# Antibody variants against Arabidopsis RTF1 homolog (VIP5)

The target is Protein RTF1 homolog (VIP5) from Arabidopsis thaliana: VPTFEDVKEVTIRRSKLAKWLMEPFFEELIVGCFVRVGIGRSKSGPIYRLCWVKNVDATDPDKTYKLENKTTHKYLNVVWGNETSAARWQMAMISDGHPLEEEYRQWIREVERTNGRMPTKQDISEKKEAIQRTNS

The starting antibody Fv, with each chain numbered sequentially: VH: QVQLVQSGGGLVQPGGSLRLSCAASGFTVSSNEMSWVRQAPGKGLEWVSVIRSEGDTYYGDSVKGRFTISRDNAKNTVYLQLNSLRAEDTAMYYCAREDTGDYYYYYFDVWGQGTLVTVSS VL: DIQLTQSPSSVSVSVGERVTIDCKSSQSVLYDDYNWLNWYQQKPGQAPQLLIYWASTRESGVPDRFSGSGSGTDFTLTISSLQAEDAAVYYCQQYYSTPLTFGQGTKLEIK

In silico complex, binder last:
Amino acid sequence: VPTFEDVKEVTIRRSKLAKWLMEPFFEELIVGCFVRVGIGRSKSGPIYRLCWVKNVDATDPDKTYKLENKTTHKYLNVVWGNETSAARWQMAMISDGHPLEEEYRQWIREVERTNGRMPTKQDISEKKEAIQRTNS
Amino acid sequence: QVQLVQSGGGLVQPGGSLRLSCAASGFTVSSNEMSWVRQAPGKGLEWVSVIRSEGDTYYGDSVKGRFTISRDNAKNTVYLQLNSLRAEDTAMYYCAREDTGDYYYYYFDVWGQGTLVTVSS
Amino acid sequence: DIQLTQSPSSVSVSVGERVTIDCKSSQSVLYDDYNWLNWYQQKPGQAPQLLIYWASTRESGVPDRFSGSGSGTDFTLTISSLQAEDAAVYYCQQYYSTPLTFGQGTKLEIK
């Protein structure tokens, strides 16, 4: 079971998505990573979930939106728990903040509740190395 | 075509009840955040309630405990049950979509036509 | 709860003039590098329509003469060259926290 630190190291922030948006390696790099998706509001402000990126959807070129100072029609298909939670999101919905330990615990509980799948520590190690090579 | 069609308003006495309906077409209510917003005659907008895609509900302080938001996914319809009505609940009631699914919207992008509720004796 | 205060309460101006409407928030609505503040236009007898979100981003189909600015607690809606069809009530709205709240509105009339 991956630890909070394992997941944190492969969680991609909105500014990085925007930085890499036009690179040829974009989809290969971010599929299998985590993102924090804004899902609503509470009395204490915005609520986020840690979600696992399954693929990038760019099939509708008319569905454009602003991501930072760029325009795109790329969306992220993500899951929280198992495939019944699958949803498509604008990358503008992705947080530029770091994941919280409570968000990690909620992710773990939802995967367990739904008998979902999670990445192995090896999957995360490979993704971490890929991210590090890209940042160099 | 994305559309919200409302029904269920009318005149009611203080202490009475009404149920407002908001039928959606062109999108699925269970995949969106759905809100009610009201506007008293000659006044501004007041957010009343939201039902989130997960089913969680939240209420403004002025209606908490008296109003209940719900939905029927088979009918693609959102409801607002208004109980223990007071004169200050007299307003035009709008249902509105906050689409947080396929599109990133942090606003009410689709509004119903409005339903008038008048509370008087 | 976050209170939004608009000024002026009403304004009467001629076509072609520039109009500014201010919105002040009782708390900062800046979070995650976004200002969670929207502007709506409501014409008589109609439901509100979105103009601006994230303080400064125009909704699709909204004319260039509408612009939003500001950050944190102080926000401004500007109409750079007023048209007759712009007569309406304008509302700011915060989307930072529940309960979601609106400003009291600014009525814009054409002379």
């Amino acid at each position: 079971v991956p630890t909070f630190e394992d997941v944190k190291e492969v969680t991609i922030r909105r500014s990085k998505l925007a930085k890499w948006l036009m690179e040829p390696f974009f989809e290969e790099l971010i599929v299998g990573c985590f993102v924090r998706v804004g899902i609503g509001r509470s009395k204490s402000g915005p609520i986020y979930r840690l979600c696992w990126v399954k693929n990038v959807d760019a099939t509708d070129p008319d569905k454009t939106y602003k991501l930072e100072n760029k325009t795109t029609h790329k969306y992220l298909n993500v899951v929280w728990g198992n495939e019944t939670s699958a949803a498509r999101w604008q990358m503008a919905m992705i947080s530029d903040g770091h994941p919280l330990e409570e968000e990690y615990r909620q992710w773990i509980r939802e995967v367990e509740r739904t008998n979902g799948r999670m990445p192995t520590k090896q999957d995360i190690s490979e993704k971490k190395e890929a991210i590090q090579r890209t940042n160099s | 075509q994305v559309q919200l069609v409302q029904s269920g308003g009318g005149l009611v006495q203080p202490g009475g009840s009404l149920r407002l309906s908001c039928a959606a077409s062109g999108f699925t209510v269970s995949s969106n955040e759905m809100s009610w917003v009201r506007q008293a005659p000659g006044k501004g907008l007041e957010w009343v309630s939201v039902i989130r895609s997960e089913g969680d509900t939240y209420y403004g302080d002025s209606v908490k405990g008296r109003f209940t938001i719900s939905r029927d996914n088979a009918k693609n319809t959102v409801y607002l049950q208004l109980n223990s009505l007071r004169a200050e609940d007299t307003a035009m009631y709008y249902c509105a979509r906050e689409d947080t699914g396929d599109y990133y919207y942090y606003y009410f992008d689709v509004w119903g036509q409005g339903t008038l509720v008048t509370v008087s004796s | 709860d976050i209170q939004l205060t608009q000024s002026p309460s009403s304004v009467s101006v001629s076509v072609g003039e520039r109009v500014t409407i201010d919105c002040k928030s009782s708390q900062s609505v800046l979070y995650d590098d976004y200002n969670w503040l929207n502007w709506y236009q409501q014409k008589p007898g109609q439901a509100p329509q979105l103009l601006i979100y994230w303080a400064s981003t125009r909704e699709s189909g909204v004319p260039d003469r509408f612009s939003g600015s500001g950050s944190g607690t102080d926000f401004t809606l500007t109409i750079s060259s007023l048209q007759a069809e712009d007569a309406a009530v304008y509302y700011c709205q915060q989307y930072y926290s529940t309960p979601l709240t609106f400003g009291q509105g600014t009525k814009l009339e054409i002379k």

All structures are computed rather than measured, and each outcome reflects how a prediction rates the interface.

## Heavy-chain loops around target R41

The first mutant, heavy R52D in CDR-H2, is predicted to bind about as well as the start. The arginine only grazes target I47, and the aspartate finds no stable partner. Nearby, heavy Y104 gains a hydrogen bond to target R41. Since reversing the charge changes so little, charge alone seems unimportant at heavy 52. The starting design remains the current lead.

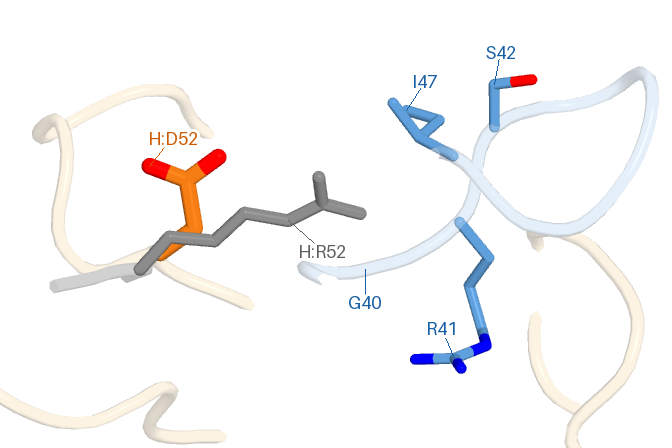
Heavy R52D beside target G40, R41, S42 and I47, with the old side chain in gray, the new one in orange and target residues in blue. In every panel, a dashed line is a polar contact in that particular model; some don't hold up in repeat predictions, and the text doesn't count them.

Heavy Y106W, in CDR-H3, leaves predicted binding essentially unchanged. The tyrosine rests against target R41 and M93, whereas the larger tryptophan keeps M93 and trades R41 for target G38 and G40. Heavy Y104 meanwhile loses its own contact with target M93. This looks like an even exchange of surface, and the replacement is not kept.

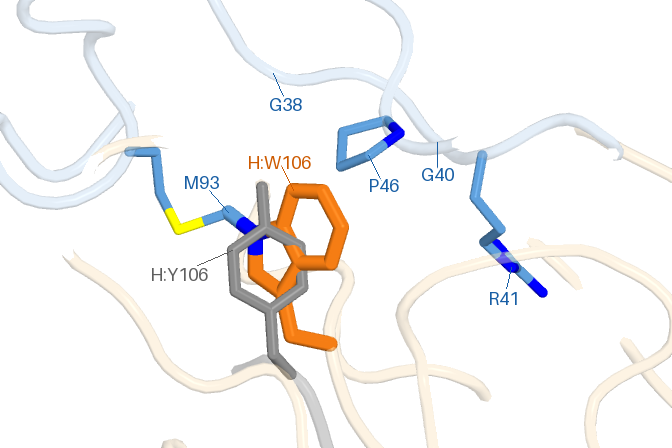
Heavy Y106W with target G38, G40, R41, P46 and M93.

With heavy R52H, the antibody is predicted to bind far worse. The complex can no longer be placed reliably, so there are no histidine contacts to interpret. Losing the arginine's faint touch on target I47 does not explain the drop, because aspartate loses it without penalty. The mutant is set aside.

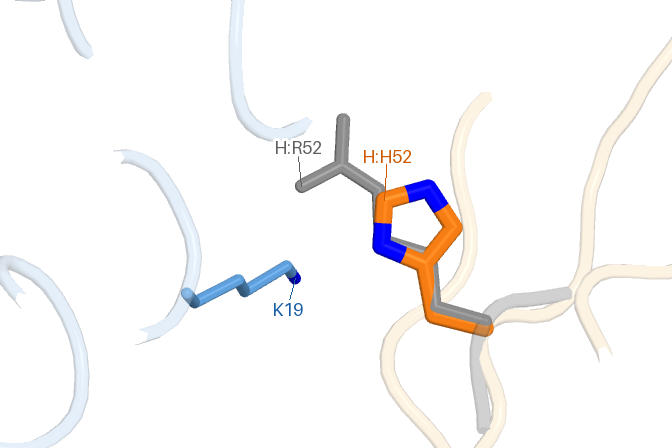
Heavy R52H with target K19, the old binder superimposed on the new pose.

Heavy R52Y is predicted to bind better and becomes the current lead. Where arginine merely brushes the target, tyrosine makes a hydrogen bond to the backbone of target R41, in a strand. Its rigid ring probably holds the hydroxyl at a distance that the shorter aspartate and histidine cannot span, and with a precision the flexible arginine lacks.

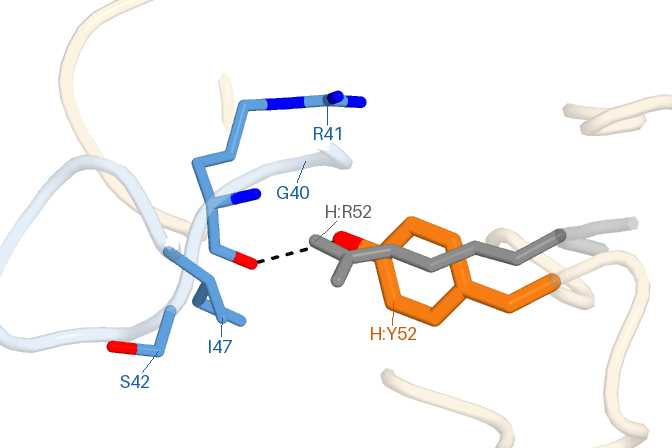
Heavy R52Y alongside target G40, R41, S42 and I47.

## The CDR3 loops of both chains

The double mutant heavy Y104Q/light T98Q is predicted to bind much like the current lead. In CDR-H3, the tyrosine lies against target Q90 and M93, while glutamine only skims Q90. In CDR-L3, glutamine gives up the threonine's packing against target R41 and S42 and its hydrogen bond to the target K43 backbone, but the main-chain bond to S42 survives. New hydrogen bonding between heavy Y103 and target Q90 may offset the losses. Neither replacement is carried forward.

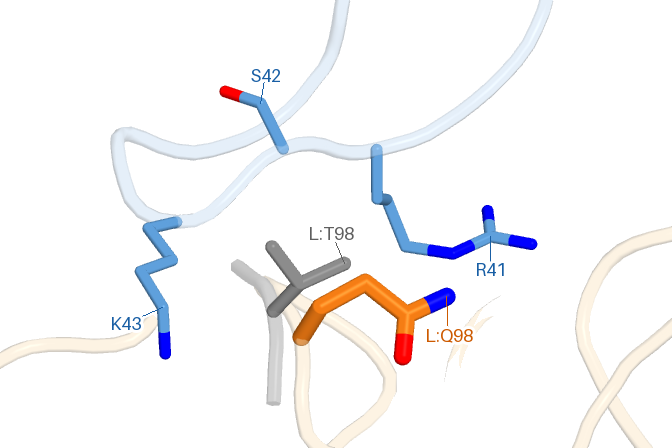
Light T98Q next to target R41, S42 and K43.

## CDR-L1 and CDR-H2

Light D32S, in CDR-L1, is predicted to bind far worse and is dropped. The aspartate sits at the centre of a polar network: a salt bridge to target R14 on a helix, hydrogen bonds to target Y48 and S95, and further bonding to the backbone of target D96 and G97. With serine, the prediction settles on no trustworthy arrangement. A short, neutral hydroxyl presumably cannot replace a carboxylate that both balances the arginine and accepts hydrogen bonds from several directions.

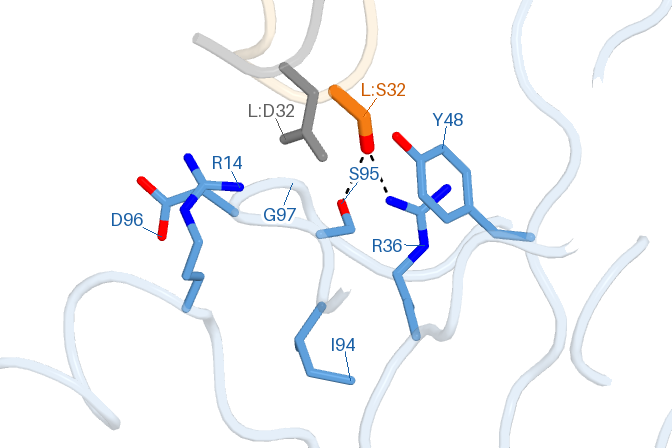
Light D32S among target R14, Y48, S95, D96 and G97.

Changing CDR-H2 with heavy Y52D/E54Y gives a mutant predicted to bind worse. Heavy 52 loses its hydrogen bond to the target R41 backbone, and heavy 54 swaps a salt bridge with target R49 for a hydrogen bond and packing against that residue. The earlier mutants make the loss of heavy Y52 a likely cause, although the effect of heavy E54Y is not isolated. The current lead stands.

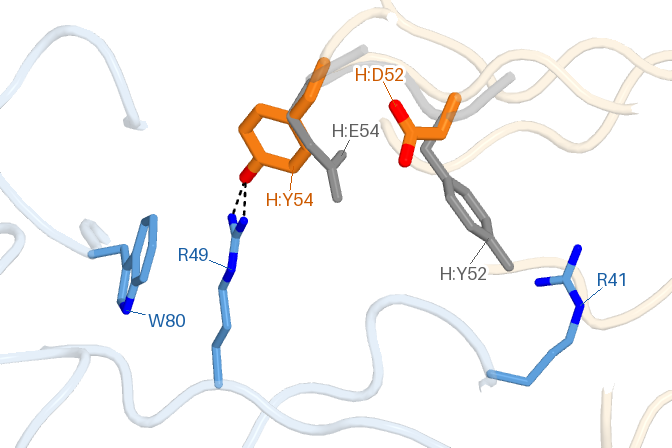
Heavy Y52D/E54Y with target R41, R49 and W80.

For light Y34E in CDR-L1, predicted binding is far worse. The tyrosine leans against target R14 and A92, both in helices, and hydrogen bonds to the A92 backbone. Glutamate might seem a natural partner for that arginine, but the mutant yields no dependable model of the complex. The site probably needs the ring's surface and hydroxyl more than another negative charge, and the tyrosine stays.

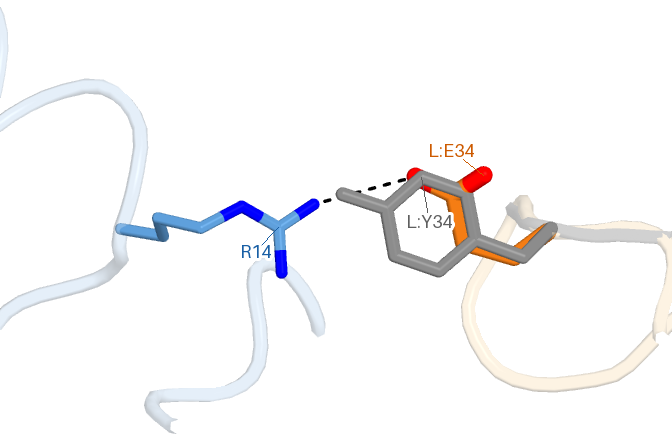
Light Y34E with target R14, the old binder overlaid on the new pose.

## Around target R14 and M93

Heavy Y104R/light D33S is predicted to bind better, and both replacements enter the current lead. In CDR-H3, the tyrosine's packing against target Q90 and M93 gives way to arginine lying along target W89 and M93, with its backbone hydrogen bonded to Q90. In CDR-L1, the aspartate sits close to the like-charged target D96, whereas serine is neutral and only lightly touches target R14 and D96. Either the new packing or relief of repulsion could account for the gain, and this mutant cannot separate them.

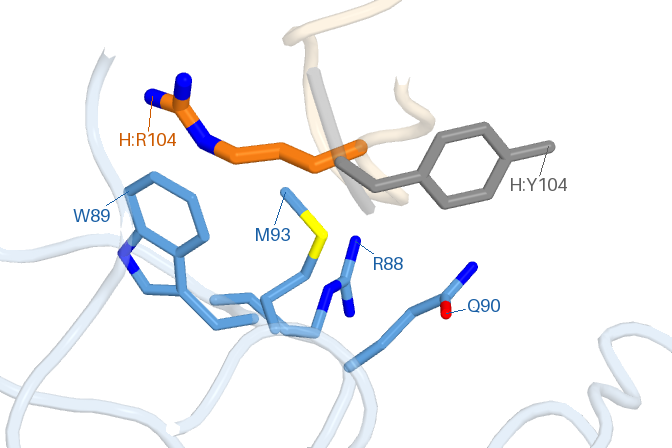
Heavy Y104R with target R88, W89, Q90 and M93.

Light Y34E, now made in this new background, is predicted to bind worse. Here the contacts can be read: the tyrosine's packing against target R14 and its hydrogen bonds to R14 and the target A92 backbone disappear, and glutamate hardly reaches R14. Salt bridges appear elsewhere, from heavy D61 to target K43 and heavy E98 to target R41, but evidently do not compensate. Tyrosine is therefore preferred in both backgrounds and is retained.

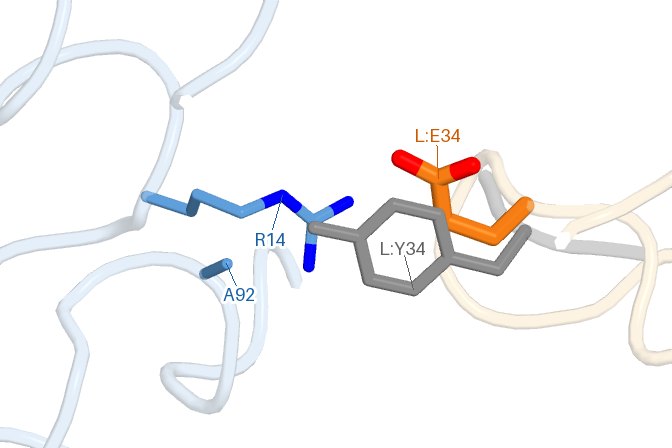
Light Y34E beside target R14 and A92.

## The target strand and loop from I39 to G45

Heavy E33H, in CDR-H1, is predicted to bind better and is taken into the current lead. The glutamate makes only glancing contact with target I39, while histidine hydrogen bonds to its backbone. As with heavy Y52, the likely benefit is a side chain whose geometry suits the exposed main chain of this strand.

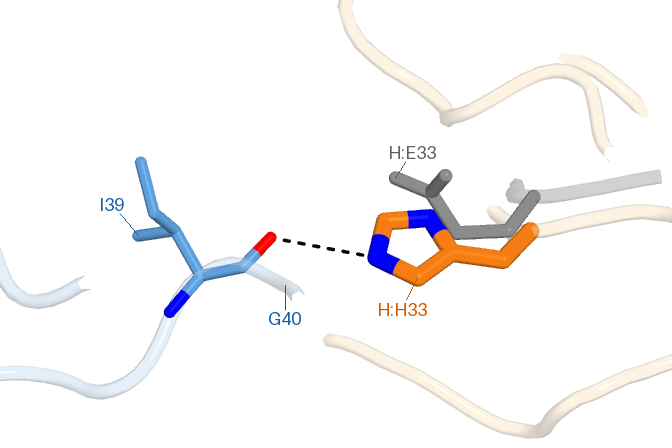
Heavy E33H next to target I39 and G40.

Combining heavy Y106E/light S33H makes no appreciable difference to predicted binding. The glutamate keeps the tyrosine's contact with target M93 and adds a salt bridge to target R41. The histidine packs against and hydrogen bonds to target D96, which serine scarcely contacts. However, light Y95 loses its backbone hydrogen bond to target R41. That loss, or the cost of stripping water from polar groups, may cancel the additions. The pair is not adopted.

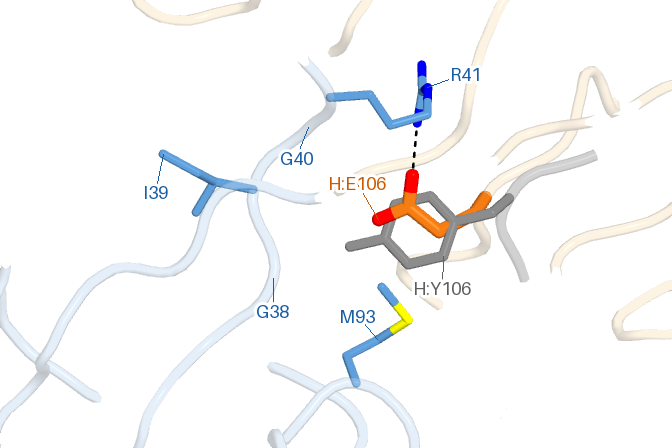
Heavy Y106E with target G38, I39, G40, R41 and M93.

Heavy Y105N/light T98L is predicted to bind on a par with the current lead. Heavy 105 in CDR-H3 is peripheral either way, with tyrosine brushing target M93 and asparagine brushing target Q90. At light 98, leucine preserves the packing against target R41 and S42 and the main-chain bond to S42, but loses the hydrogen bond to the target K43 backbone. Together with the earlier glutamine, this suggests that the threonine hydroxyl is dispensable, though both were tested alongside another replacement. The current lead is unchanged.

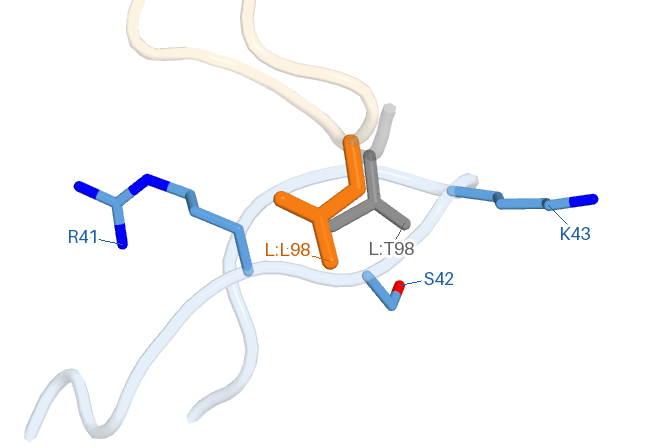
Light T98L alongside target R41, S42 and K43.

Predicted binding stays about level with light S97A in CDR-L3. Serine sits against target K43, and alanine makes only faint contact with target R41, S42, K43 and G45. The hydroxyl appears to contribute little beside this loop, and the replacement is not kept.

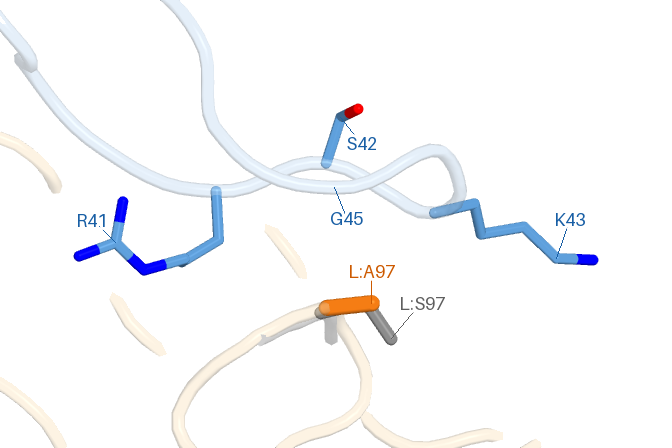
Light S97A with target R41, S42, K43 and G45.

## The interface as a whole

The best design overall carries heavy E33H/R52Y/Y104R and light D33S. It is predicted to bind far better than the start, and its interface is modelled with confidence.

Its sequence is: VH: QVQLVQSGGGLVQPGGSLRLSCAASGFTVSSNHMSWVRQAPGKGLEWVSVIYSEGDTYYGDSVKGRFTISRDNAKNTVYLQLNSLRAEDTAMYYCAREDTGDYRYYYFDVWGQGTLVTVSS VL: DIQLTQSPSSVSVSVGERVTIDCKSSQSVLYDSYNWLNWYQQKPGQAPQLLIYWASTRESGVPDRFSGSGSGTDFTLTISSLQAEDAAVYYCQQYYSTPLTFGQGTKLEIK

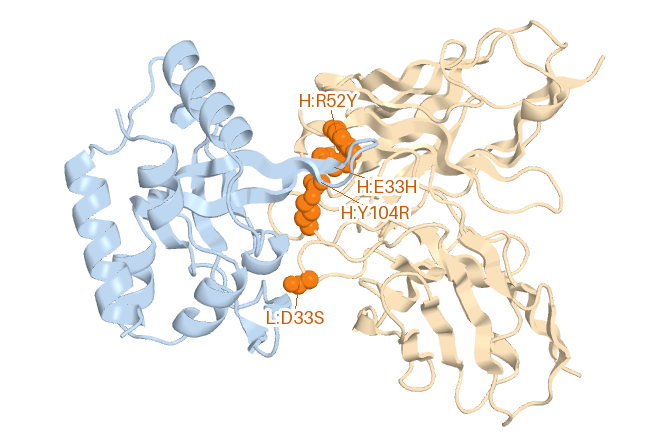
The whole final complex, with the target in pale blue, the binder in pale orange and side chains that differ from the start as orange spheres.

The predictions favor a binder anchored through CDR-L1. Light 32 calls for an aspartate that links target R14, Y48, S95 and the D96 backbone, and light 34 for a tyrosine that covers target R14 and reaches the A92 backbone. On the heavy chain, they favor polar rings that hydrogen bond to the target strand's main chain: histidine at heavy 33 for target I39, and tyrosine at heavy 52 for target R41. Arginine at heavy 104, against target W89, and a neutral serine at light 33, near target D96, are favored as a pair.

Other modelled contacts go untested, including the salt bridges from heavy D102 to target K63 and R88, and the rings of light Y31, Y95 and Y96 around target R41, P46 and Y48. Heavy 105 and 106 and light 97 and 98 appear tolerant of the replacements tried, with light 98 keeping its main-chain bond to target S42 throughout.

The predictions argue against serine at light 32, glutamate at light 34, histidine at heavy 52 and the heavy Y52D/E54Y pair. Although this face of the target is rich in arginine and lysine, no mutant that introduces an acid is predicted to bind better, so the placement of a hydrogen bond appears to be a better guide than opposite charge alone.